Scientist: The target is UPF0284 protein YN1551_0030 from Saccharolobus islandicus: MIKEYYGAETFILNKDFAYILVIGTTDVSLIPGLTIAGATPELTHFTPAADAEYVLLGKCKSINTIPVSPTGIPTPALLTRASLSFINPLKIVVNAGSRILPKIPYIDLQGEPGKDIRKQALSMEKVNNIMENSIKLGEELSNEYELIMIGESIPAGTTTAMATLLALGYDAMDKVSSASPDNPKELKRKVVEEALRNLPTDSLQRLAKVSDPVLLGVAGTSLGFKGKILLAGGTQMTAAAAIINEFDKNKLKDITIGTTKWIVEDKFADMLSLAKQVGVKVLASMLDLSISAYEGIRAYEKGYVKEGVGAGGSAIMALVRGVSNNTLVRKIDELYSELVGSNNLHI

The starting nanobody is: QVQLVETGGGLVQPGGSLRLSCTASGFTFDDYAMNWVRQAPGKGLEWLSGQTYSGGSTYYVDSVKGRFTISRDNAKNTLYLQMNSLQPDDTAVYFCAQETYWRDTNGKYFDYWGQGTQVTVSS

Colleague: Every structure and binding change here is a computer prediction, not a measurement.

Scientist: Numbering sequentially along each chain, the binder's Y53 sits in CDR2, against target A299 and K302. Would you label Y53D a gain, a loss or neutral for predicted binding?

Colleague: A large loss, so Y53 stays. The variant has no reliable placement on the target. Aspartate is probably too short and polar to replace a ring lying against alanine and the hydrocarbon stem of lysine.

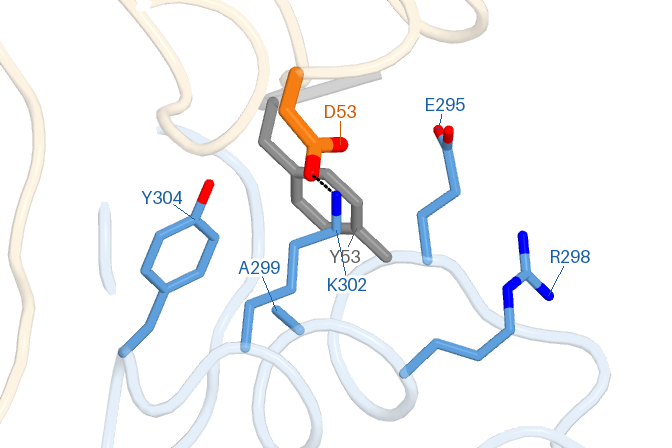
Y53D near target E295, R298, A299, K302 and Y304, with the old side chain gray, the new one orange and target residues blue. These views use one predicted model apiece and draw its polar contacts as dashes; the discussion ignores those that don't recur across predictions.

Scientist: In CDR3, D104 only grazes target T158, S177, S178 and A179. Is D104L predicted to bind less well than the starting design?

Colleague: Yes, far less well, and D104 is kept. No dependable complex emerges. Such light contacts don't explain the drop, though the site may need a negative charge that leucine lacks.

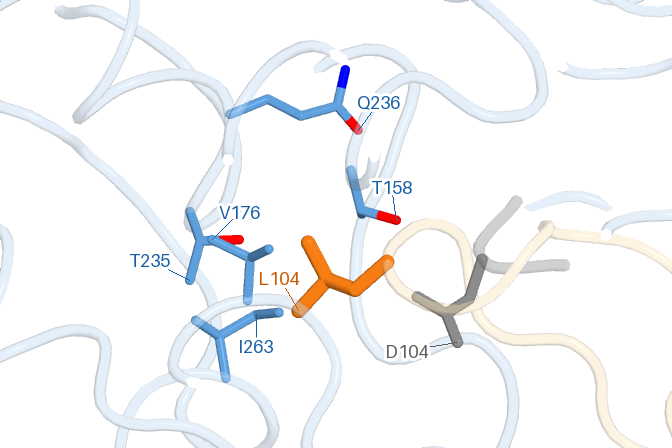
D104L, with the old binder overlaid on the new pose, beside target T158, V176, T235, Q236 and I263.

Scientist: Y109, also in CDR3, rests against target L43, S69 and P70 and hydrogen-bonds to the backbone of V68. Gain, loss or no change from Y109L?

Colleague: A predicted gain, and this becomes the working design. Leucine keeps only the P70 contact. Elsewhere, binder W102 meets target S69 and binder D104 hydrogen-bonds to the backbone of target A179, while binder F110 leaves P70. A smaller hydrophobic side chain may let the rest of the loop settle better.

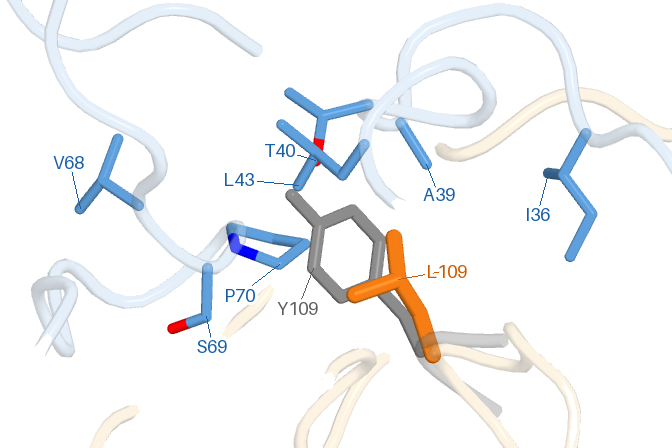
Y109L among target I36, L43, V68, S69 and P70.

Scientist: Q51 in CDR2 just brushes target T71. How would you label Q51M?

Colleague: Neutral in the prediction, so it isn't adopted. Methionine hardly reaches T71 either, which may be why it matters little. Contacts appear elsewhere, including a hydrogen bond from binder R103 to target T75, without evident benefit.

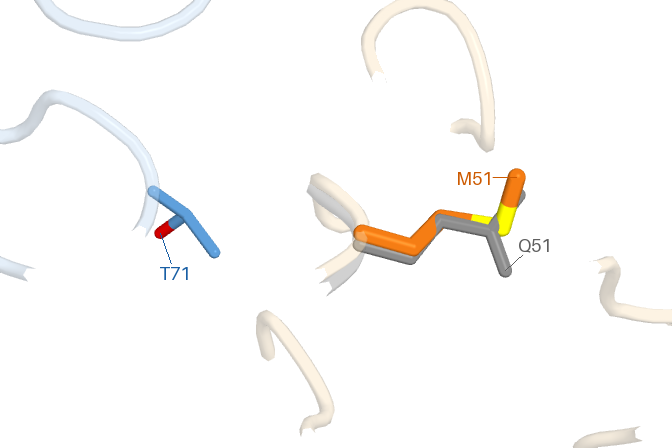
Q51M beside target T71.

Scientist: D30 in CDR1 makes only glancing contact with target K302. Is D30E expected to bind less well than the working design?

Colleague: No, about as well, and D30 stays. Glutamate keeps the charge and remains at the fringe of K302. Binder K65 gains a hydrogen bond to target N343 while binder D104 loses hold of target A179, so small shifts may cancel.

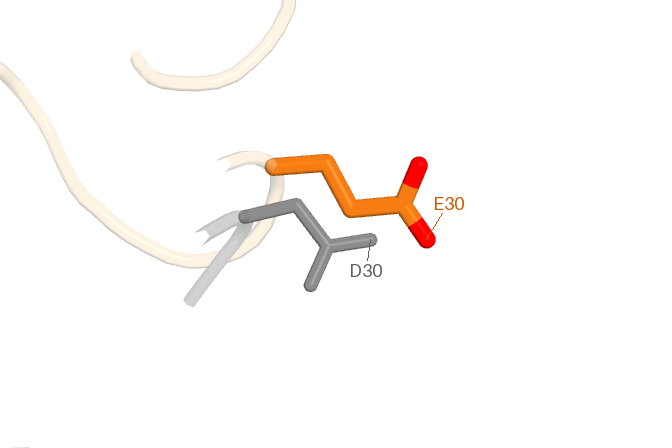
D30E, with no target residue near enough to draw.

Scientist: E99 in CDR3 hydrogen-bonds to target S69 and T71, lies against T71, and has a backbone hydrogen bond with target Y304. Gain, loss or no change from E99Y?

Colleague: A large predicted loss, so E99 remains. The variant cannot be placed with confidence. A bulky ring probably cannot fit where the carboxylate accepts hydrogen bonds from the target's hydroxyl groups.

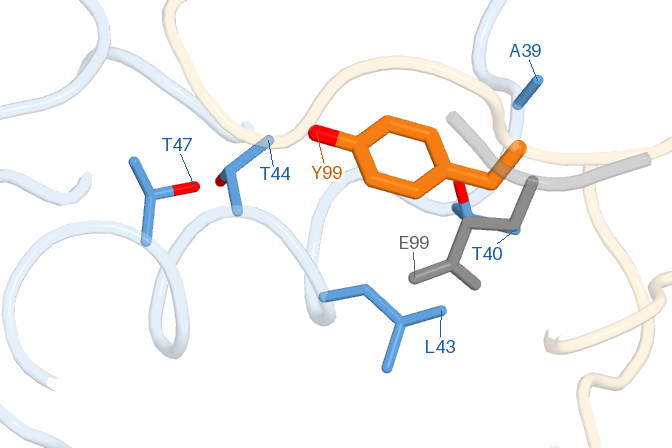
E99Y, with the old binder overlaid on the new pose, beside target A39, T40, L43, T44 and T47.

Scientist: Back at the binder's Q51, which skims target T71, is Q51I a gain, a loss or neutral?

Colleague: A slight predicted gain, and it joins Y109L in the working design. Isoleucine also only skims T71, so the contacts offer no explanation. Since methionine makes no difference, isoleucine's branched shape may matter more than hydrophobicity, perhaps by steadying CDR2.

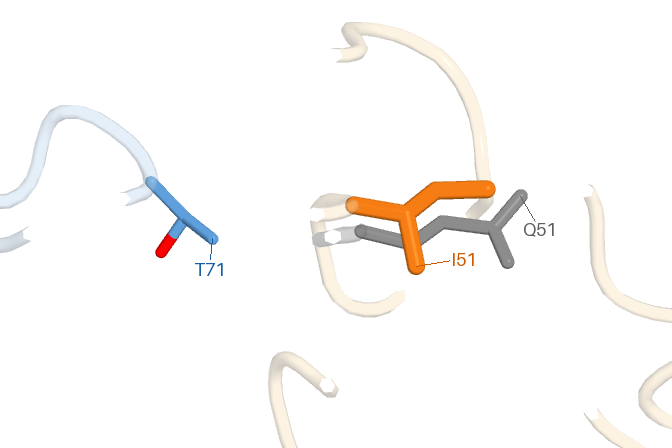
Q51I beside target T71.

Scientist: In this working design, D104 touches and hydrogen-bonds to target S178 and forms a salt bridge with target K188. Does D104R weaken predicted binding?

Colleague: Yes, severely, and it is set aside. There is no trustworthy pose to read contacts from. Reversing the charge would replace attraction to K188 with repulsion, and the longer side chain may crowd the site.

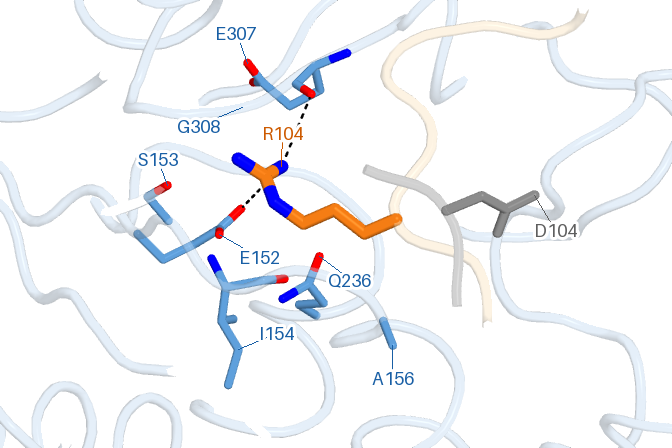
D104R with target E152, S153, I154, A156, Q236 and E307.

Scientist: D31 in CDR1 forms a salt bridge with target K302, and N106 in CDR3 leans on target L187. Gain, loss or no change from D31M with N106I?

Colleague: A large computed loss, so neither is kept. M31 now lies against target P181 and D182, and I106 against target V28, I31, T159, L187 and K188. The K302 salt bridge is gone, and binder W102 loses target L43 and T47. The new hydrophobic contacts may come at the price of a shifted fit, but neither substitution can be blamed alone.

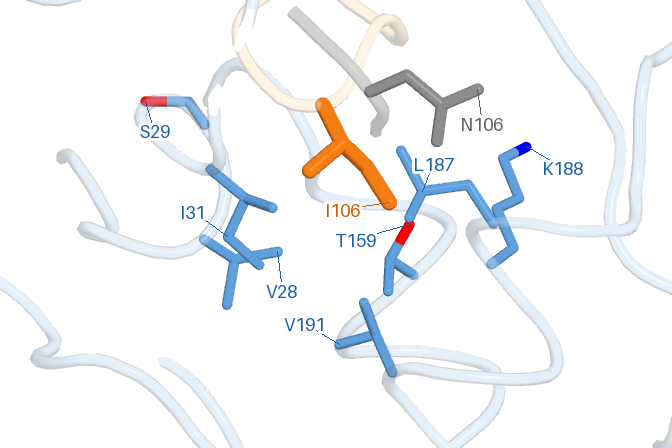
N106I among target V28, I31, T159, L187 and K188.

Scientist: The binder's D104 holds target S178 and K188, while its N106 touches target L187. What label does D104V with N106G get?

Colleague: Loss, by a wide predicted margin, and both are dropped. The binder's position is too uncertain to describe. Valine cannot make the salt bridge, and glycine may loosen the loop. Their effects aren't separated, though the result agrees with the other replacements of D104.

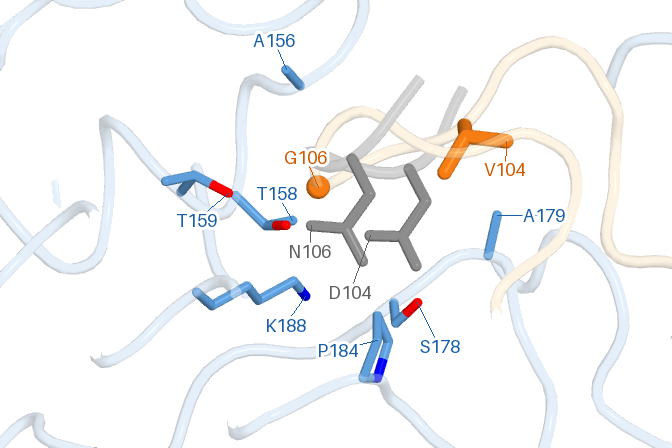
D104V and N106G near target T158, S178, A179, P184 and K188.

Scientist: Q98 in CDR3 has no consistent target contact, and binder N106 still rests on target L187. Is Q98R with N106S predicted to bind less well?

Colleague: No, better, and both enter the working design. R98 forms a salt bridge with target D182, and S106 sits against target I31. Binder F110 returns to target P70, although binder Y53 and S54 give up some contact with target E295. The new charge pair is a plausible reason, but the small serine may help too, and no variant isolates either.

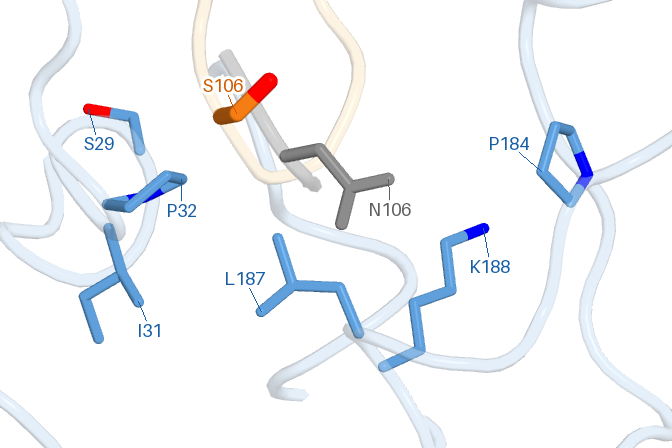
N106S near target S29, I31, P32, P184, L187 and K188.

Scientist: Y59 in CDR2 lies against target T71 and L345. Gain, loss or no change from Y59W?

Colleague: Essentially no predicted change, so tyrosine stays. Tryptophan keeps those contacts and reaches target G72, while others come and go elsewhere. This patch seems to accept either aromatic side chain without rewarding extra size.

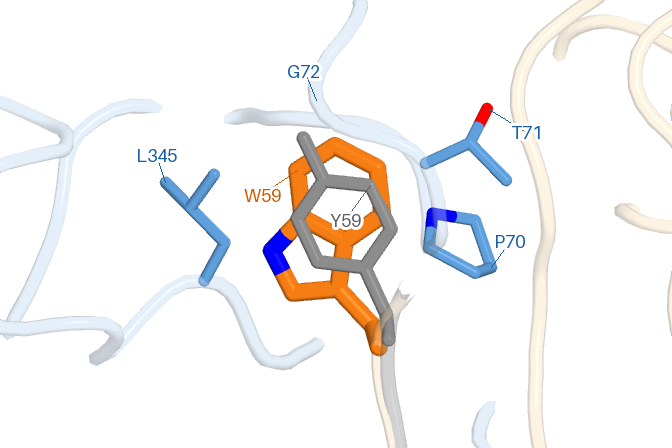
Y59W beside target P70, T71, G72 and L345.

Scientist: The binder's Y53 now covers target R298, A299 and K302. How would you classify Y53E?

Colleague: As a large predicted loss, so Y53 is retained. Of those contacts, glutamate keeps only K302, and it brings negative charge close to target E295. Binder D31 also loses its salt bridge with K302. Lost ring packing and charge repulsion could account for both this and Y53D.

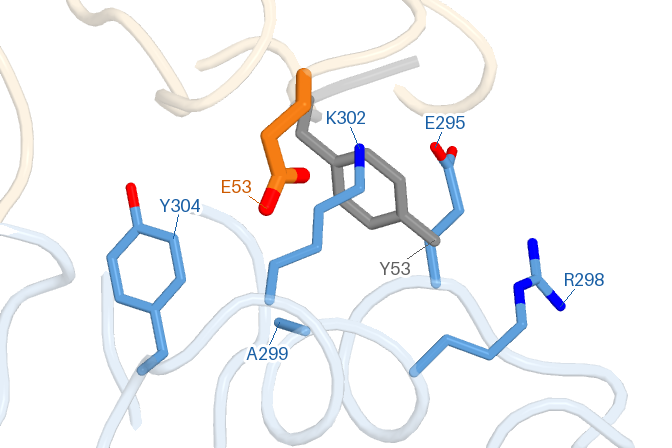
Y53E near target E295, R298, A299, K302 and Y304.

Scientist: The binder's E99 hydrogen-bonds with target S69, T71 and Y304, and its S106 touches target I31. Is E99Q with S106N expected to bind less well than the working design?

Colleague: Yes, far less well, and neither is adopted. Q99 keeps the same partners, while N106 touches target S29 and L187 instead of I31. Elsewhere, binder R103 loses its hydrogen bond to target S153, among other shifts. These contacts don't clearly explain so large a drop. Neutral glutamine may make weaker hydrogen bonds, asparagine may fit less well than serine, or both.

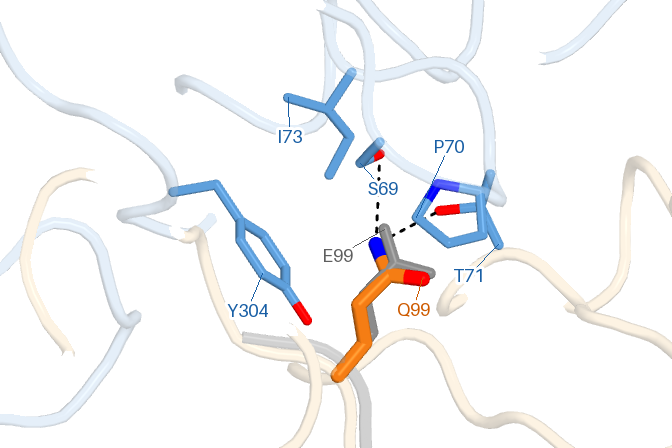
E99Q among target S69, P70, T71, I73 and Y304.

Scientist: Which design comes out best overall?

Colleague: The one carrying Q51I, Q98R, N106S and Y109L. It is predicted to bind far better than the start, with moderate confidence in the modelled interface. Its sequence is: QVQLVETGGGLVQPGGSLRLSCTASGFTFDDYAMNWVRQAPGKGLEWLSGITYSGGSTYYVDSVKGRFTISRDNAKNTLYLQMNSLQPDDTAVYFCARETYWRDTSGKLFDYWGQGTQVTVSS

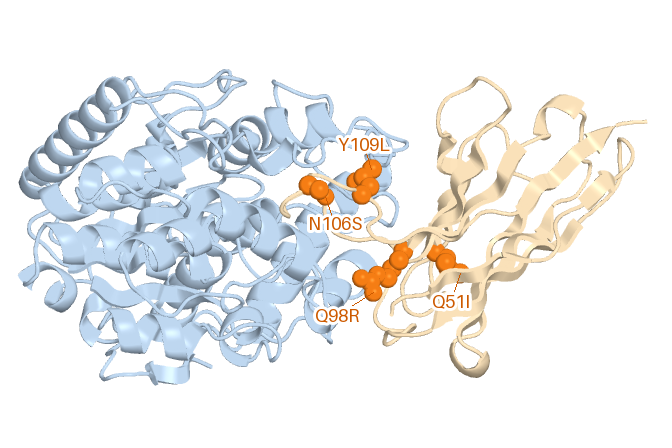
The whole final complex, with the target pale blue, the binder pale orange and side chains that differ from the start as orange spheres.

Scientist: So what does this target want from a binder?

Colleague: The predictions favor a CDR3 with well-placed charges: D104 by target S178 and K188, and E99 at the hydroxyls of target S69 and T71. In CDR2 they favor an aromatic Y53 across target R298, A299 and K302. Binder R98 pairs with target D182, and binder D31 with K302, though neither is varied alone. Binder Y101, W102 and R103 also carry much of the modelled interface but are never substituted.

Compact side chains suit other binder positions: leucine at 109 against target P70, serine at 106 when accompanied by R98, and, slightly, isoleucine at 51. Position 30 tolerates either acidic residue, and 59 takes tyrosine or tryptophan.

The predictions argue against an acid at binder position 53, a bulky ring at 99, and hydrophobic or positive replacements for D104. Nor do they reward added contact for its own sake, since leucine at 109 touches less of the target than tyrosine and fares better.